# Side-chain changes in a nanobody against Hfq

## The starting design

The target is Hfq, a bacterial RNA-binding protein, and the binder is a nanobody (VHH) of 119 residues. All structures and outcomes here come from a structural model, so they are plausible predictions that no measurement has verified.

Target sequence: MGKAINLQDMFLNQVRKEGIGVTIYLMNSVQLRGLVRGFDAFTVLLDTPGKPTQLVYKHAVASIVPSRPIGGGRGHDEHPEEHQTEE

Starting nanobody: EVQLVESGGGVVQPGGSLRLSCAASGSTYSILAMAWYRQAPGKQRELVALIFSDGDTDSADSVKGRFTISRVNAKDTVYLQMNSLRPEDTALYYCYMYVRLGGRRVDYWGQGTLVTVSS

Residues are numbered sequentially along each chain, without an antibody numbering scheme.

The nanobody gathers around the target's P49–G50 loop, touching it with A33 in CDR1, Y37 in the framework, L50 in CDR2, and Y96 and Y98 in CDR3. From CDR2, F52 lies on the target strand R33–L35, while D54 and D56 meet target S67, R68 and R33. From CDR3, R100 reaches the helix backbone at target R16 and K17, and R105 pairs with target D47. Both arginines also reach E86 in the target's acidic tail.

Each mutant is made from the best design so far and compared with it.

## Mutant 1: F52L

Q: The binder's F52, in CDR2, rests on target R33, G34 and L35. What happens when it becomes leucine?

A: The change is strongly disfavored by the calculation, which finds no reliable binding arrangement. Glycine has no side chain, so G34 probably leaves a flat patch that a ring covers better than branched leucine does. F52 stays.

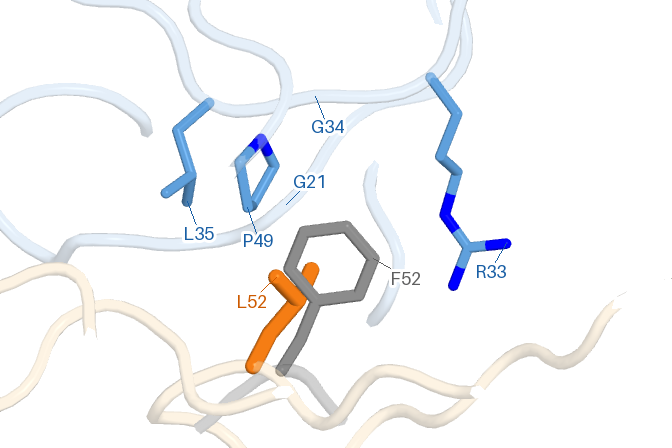
F52L near target R33, G34 and L35, with the old side chain gray, the new one orange and target residues blue, as in all the close-ups. Throughout, dashed lines are the polar contacts of just the one model drawn; the discussion ignores those that don't recur across predictions.

## Mutant 2: Y98L

Q: The binder's Y98, in CDR3, contacts target L35, D47 and P49 and hydrogen-bonds to D47. How does leucine compare?

A: Predicted affinity decreases. L98 only grazes L35 and D47, and the binder loses its links to the acidic tail, although its D58 gains a salt bridge to target R33. Leucine probably lacks both the reach and the hydroxyl this site uses. Y98 stays.

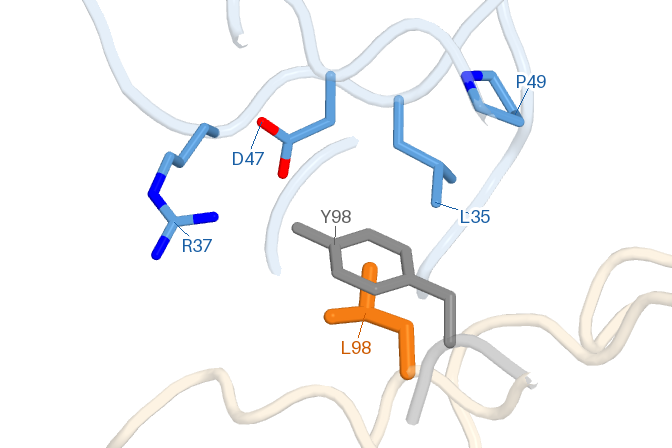
Y98L beside target L35, R37, D47 and P49.

## Mutant 3: Y96T

Q: The binder's Y96, in CDR3, lies against target P49 and G50 and hydrogen-bonds to the G50 backbone. What does threonine do here?

A: It is predicted to destabilize the complex severely, leaving no dependable pose. Threonine keeps a hydroxyl, but likely holds it too near the binder's backbone to reach the loop, and it has no ring to lay against proline. Y96 stays.

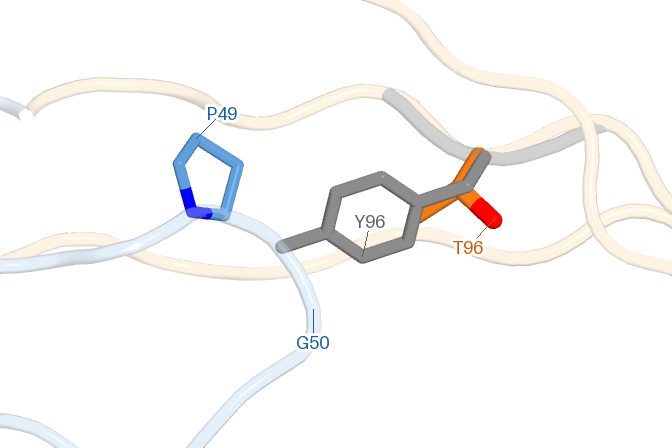
Y96T overlaid on the earlier pose, with target P49 and G50.

## Mutant 4: D58P

Q: The binder's D58, in CDR2, only brushes target R33. What follows from putting proline there?

A: The mutant is far inferior by the score, and its placement is uncertain. So faint a contact does not explain this. Proline may distort the backbone of CDR2, or the lost negative charge may matter near R33. The change is dropped.

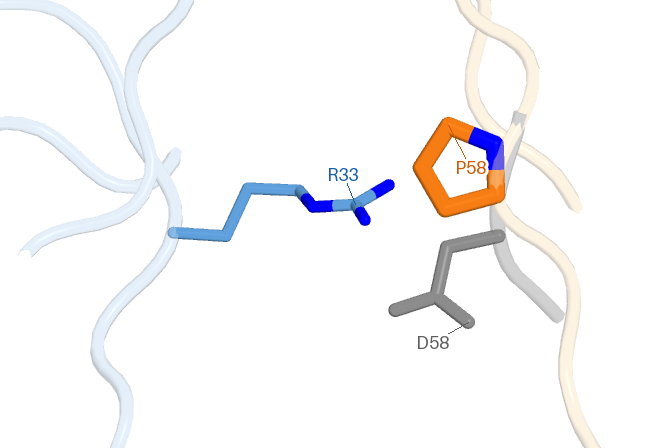
D58P near target R33.

## Mutant 5: D58W

Q: The binder's D58, at the fringe of target R33, now becomes tryptophan. How does a large ring fare?

A: Predicted affinity falls sharply, again without a trustworthy pose. Tryptophan does not restrict the backbone as proline does, so the shared loss of charge is a possible cause, with crowding another. D58 stays.

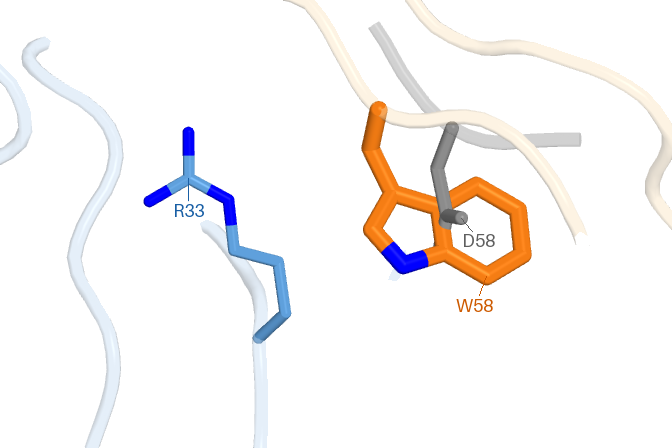
D58W near target R33.

## Mutant 6: D56N and R105I

Q: The binder's D56, in CDR2, forms a salt bridge with target R33. Its R105, in CDR3, pairs with target D47 and E86, touches R37, and hydrogen-bonds to the V36 and E87 backbones. What if they become asparagine and isoleucine?

A: The calculation strongly disfavors the pair and cannot place the binder with confidence. Neither neutral residue can form a salt bridge, a likely cause, but their shares cannot be separated. Both changes are dropped.

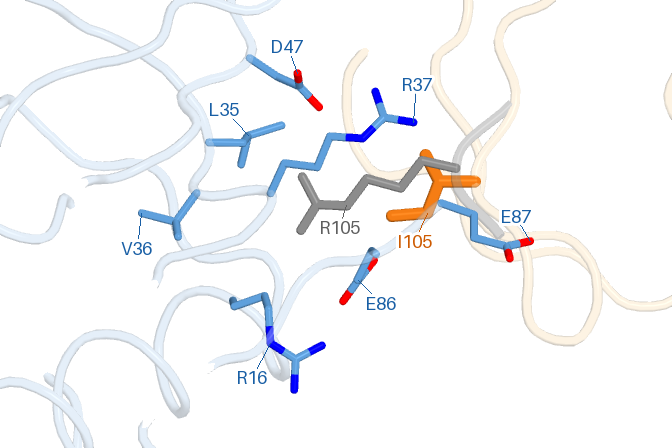
R105I overlaid on the earlier pose, with target V36, R37, D47, E86 and E87.

## Mutant 7: F52R

Q: What happens when arginine replaces the binder's F52 over target R33, G34 and L35?

A: The complex is predicted to be greatly destabilized, and no convincing pose emerges. A positive charge beside R33 may be unwelcome, but neutral leucine fares badly too, so the missing ring is the likelier common cause. F52 stays.

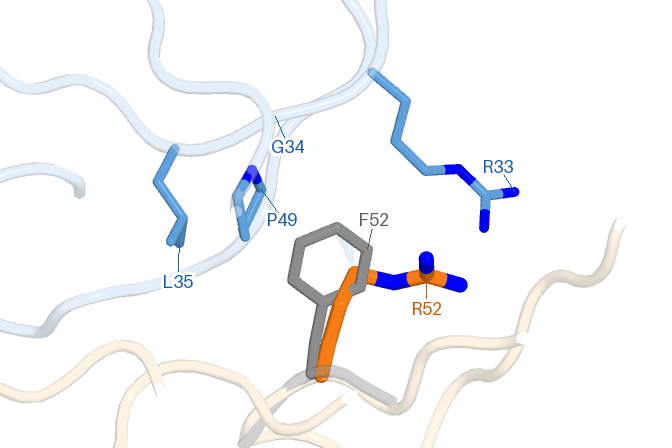
F52R overlaid on the earlier pose, with target R33, G34, L35 and P49.

## Mutant 8: I31T

Q: The binder's I31, in CDR1, has no lasting contact with the target. What is the effect of threonine?

A: Predicted affinity increases. T31 makes no steady contact either, but neighboring L32 now settles on target G19 and L35. The binder's R100 gives up target K17 and E86 and takes over a hydrogen bond to the V36 backbone from R105. The benefit seems indirect, perhaps through a shift in CDR1. I31T is carried forward.

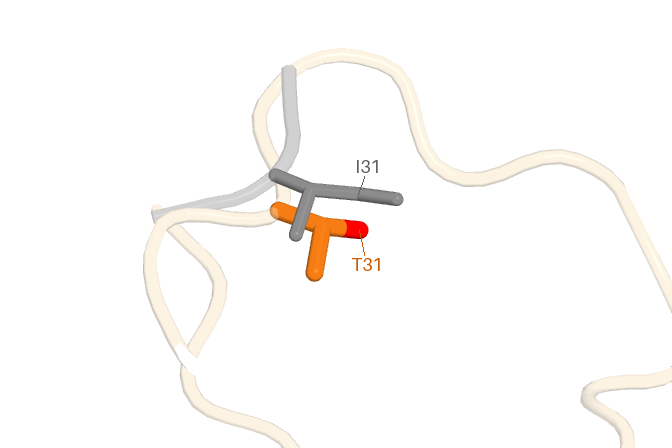
I31T, with no target residue close enough to be drawn.

## Mutant 9: S53R

Q: The binder's S53, in CDR2, just grazes target G19. How does arginine do in its place?

A: The change is favored by the calculation. R53 hydrogen-bonds to the backbone of target E18, at the end of a helix. Carbonyls at a helix's C-terminal end welcome positive donors, and arginine probably spans a gap that serine cannot. S53R is carried forward.

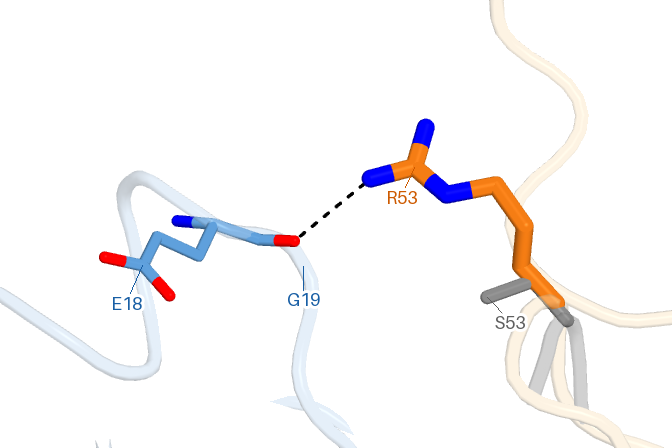
S53R beside target E18 and G19.

## Mutant 10: D54G

Q: The binder's D54, in CDR2, hydrogen-bonds to target S67 and lies against R68 in a salt bridge. What does glycine do?

A: The mutant is much inferior by the score. G54 makes backbone hydrogen bonds with target G19 and R68, and binder R53 and D56 gain contacts nearby. However, binder L32 leaves target G19 and L35, and A33 leaves P49. Removing the side chain seems to draw CDR2 inward at the expense of CDR1. The change is dropped.

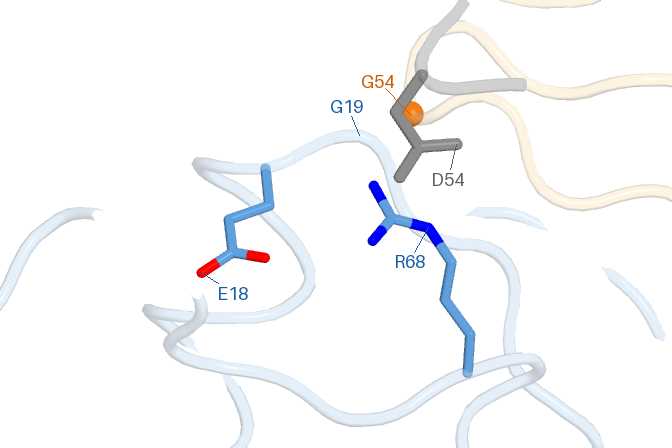
D54G near target E18, G19 and R68, with the old binder overlaid on the new pose.

## Mutant 11: R105G

Q: In the best design so far, the binder's R105 lies against target D47 in a salt bridge and hydrogen-bonds to the K51 backbone. What if it becomes glycine?

A: Predicted affinity drops steeply. G105 holds no steady contact, and the binder adopts a different pose, which suggests that the arginine helps set its orientation. R105 stays.

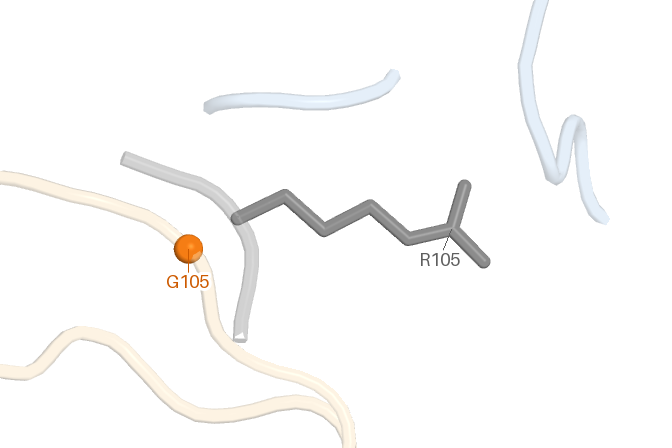
R105G with the old binder overlaid on the new pose and no target residue close enough to be drawn.

## Mutant 12: R105T

Q: How does threonine, small and polar, fare in place of the binder's R105 at target D47 and K51?

A: It is heavily disfavored by the calculation, with no well-defined placement. Threonine can hydrogen-bond, but probably lacks the length and charge needed here. The change is dropped.

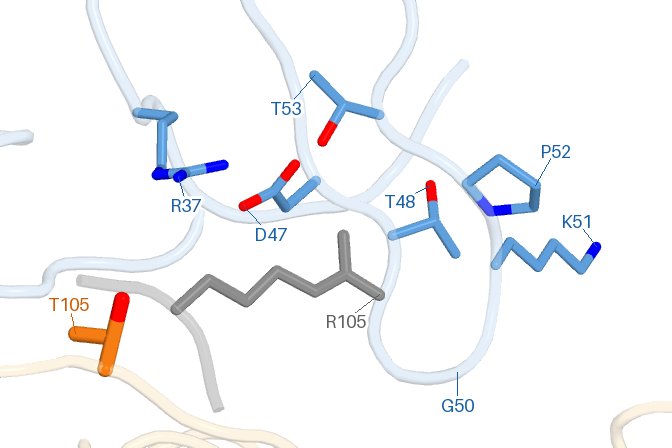
R105T overlaid on the earlier pose, with target R37, D47 and K51.

## Mutant 13: S30D and D54Y

Q: The binder's S30, in CDR1, makes no steady target contact, while its D54 engages target S67 and R68. What happens with aspartate at 30 and tyrosine at 54?

A: The pair is predicted to stabilize the complex. Y54 rests on target I20 and R68 and hydrogen-bonds to the E18 backbone, while D30 has no steady partner. Binder D56 picks up target S67, F52 reaches P49, and R100 moves from V36 and R37 back to K17.

The ring plausibly repays the lost salt bridge by covering a surface that aspartate or glycine would leave bare. Neither change is tested alone, though, so the credit stays with the pair. Both are carried forward.

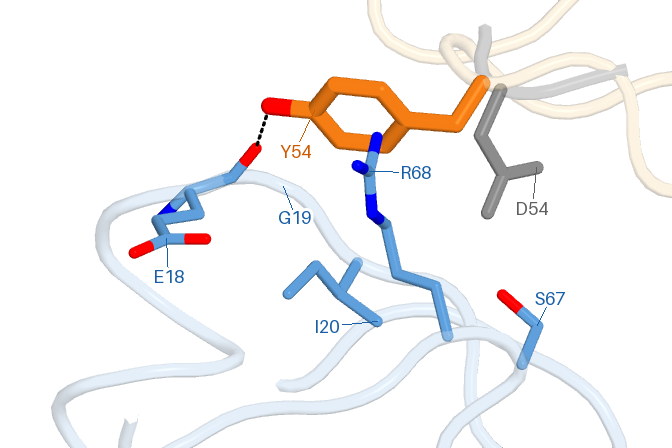
D54Y among target E18, G19, I20, S67 and R68.

## Mutant 14: D58F

Q: The binder's D58 still only skims target R33. How does phenylalanine compare?

A: It is inferior by the score. F58 does lie against R33, but binder F52 loses its contact with that arginine and D56 loses its salt bridge. Binder R100 also shifts from target K17 to V36. The new ring seems to compete for R33 with more useful partners. D58 stays.

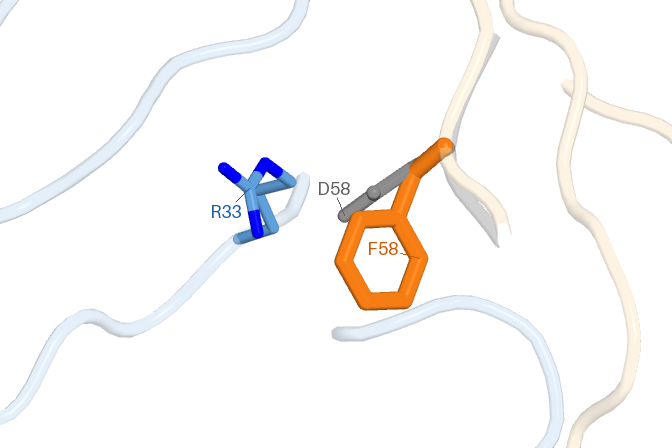
D58F beside target R33.

## Mutant 15: D56T and T57L

Q: In CDR2, the binder's D56 pairs with target R33 and both touches and hydrogen-bonds to S67, while T57 hardly meets R33. What do threonine at 56 and leucine at 57 do?

A: Predicted affinity decreases greatly. T56 has no lasting contact, and L57 remains at the fringe of R33. Losing the aspartate's interactions is a likely cause, though an effect of leucine cannot be excluded. Neither change is kept.

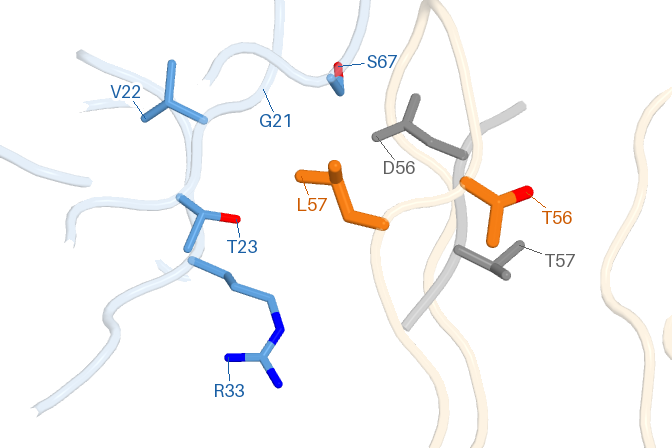
D56T and T57L near target T23, R33 and S67.

## Mutant 16: R53W and Y54R

Q: The binder's R53 and Y54 both hydrogen-bond to the target's E18 backbone, and Y54 also covers I20 and R68. What if they become tryptophan and arginine, respectively?

A: The calculation strongly disfavors this mutant and settles on no reliable pose. Tryptophan may suit the helix end poorly, and R54 would bring positive charge toward target R68. Either could be responsible, and both are dropped.

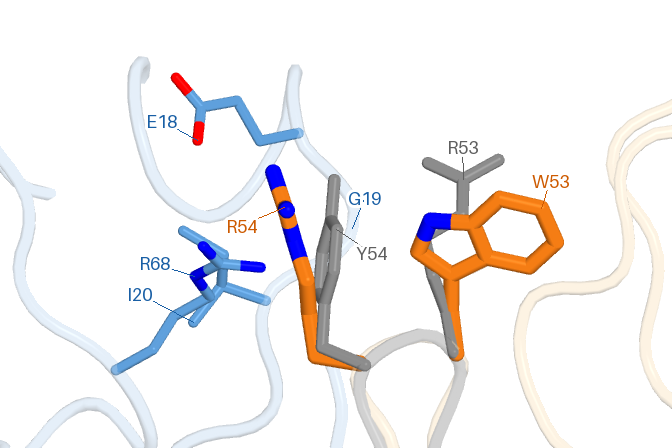
R53W and Y54R overlaid on the earlier pose, with target E18, G19, I20 and R68.

## Mutant 17: Y96I and R105E

Q: The binder's Y96 holds the target's P49–G50 loop, and its R105 engages target R37, D47 and K51. How do isoleucine at 96 and glutamate at 105 fare?

A: Together they are predicted to destabilize the complex. I96 keeps only P49, and E105 only R37. Binder D107 gains contact with P49 and a hydrogen bond to the G50 backbone, but L32 and A33 lose their contacts. D107 may partly stand in for the tyrosine, and glutamate may find some comfort near R37, without making up the losses. Both changes are dropped.

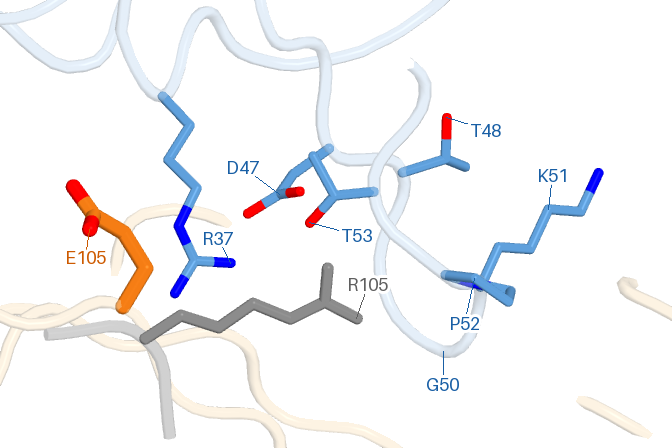
R105E near target R37, D47 and K51.

## Mutant 18: D56N and D58Y

Q: The binder's D56 engages target R33 and S67, while D58 lies at the edge of R33. What is the result of asparagine at 56 and tyrosine at 58?

A: The mutant is inferior by the score. N56 still touches S67 but loses the hydrogen bond and salt bridge. Y58 lies on R33 and hydrogen-bonds to target T23, while binder F52 loses R33, as it does with D58F. Lost charge and competition for R33 may both contribute. Neither change is kept.

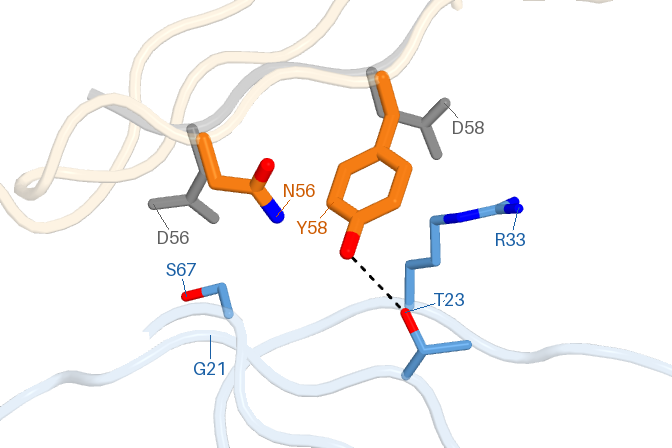
D56N and D58Y near target G21, T23, R33 and S67.

## Mutant 19: R105L

Q: The binder's R105 touches target R37 and D47, with a salt bridge to D47 and a hydrogen bond to the K51 backbone. What does leucine do here?

A: Predicted affinity falls substantially. L105 touches only R37. Binder Y98 gains a hydrogen bond to that residue, while L32 loses target G19. Like the other replacements at 105, leucine cannot pair with D47, which is probably the shared weakness. R105 stays.

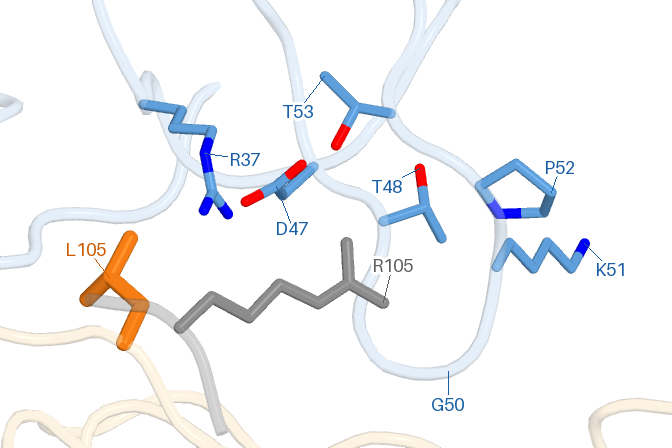
R105L near target R37, D47 and K51.

## The best design overall

Mutant 13 is the best design, carrying S30D, I31T, S53R and D54Y. It is far superior to the start by the score, and its interface is predicted with confidence.

Its sequence: EVQLVESGGGVVQPGGSLRLSCAASGSTYDTLAMAWYRQAPGKQRELVALIFRYGDTDSADSVKGRFTISRVNAKDTVYLQMNSLRPEDTALYYCYMYVRLGGRRVDYWGQGTLVTVSS

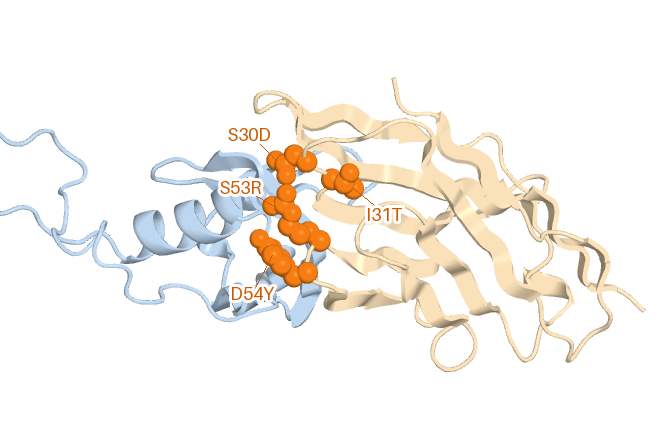
The whole final complex, with the target pale blue, the binder pale orange and the side chains that differ from the start as orange spheres.

## What this target wants from a binder

The predictions favor aromatic rings over the target's strand and its P49–G50 loop. Binder F52 covers target G21, R33–L35 and P49. Y96 and Y98 add hydroxyls that reach the G50 backbone and D47. Binder A33, Y37 and W109 complete the hold on the loop, though they are never varied.

Around this core, the calculation favors matched charges: binder R105 against target D47, and D56 against target R33, although 56 is only changed in pairs. At the target's helix end, arginines at binder 53 and 100 bond to the backbone of R16–E18. Tyrosine at 54, favored together with D30, covers target I20 and R68. Threonine at 31 seems to help indirectly, as L32 comes to rest on target G19 and L35.

The predictions argue against replacing the rings at 52, 96 or 98 with non-aromatic side chains, removing the positive charge at 105, or putting glycine at 54. At 58 they prefer aspartate to proline or an aromatic ring. A new contact there is of little use if it costs the neighboring residues their hold on target R33.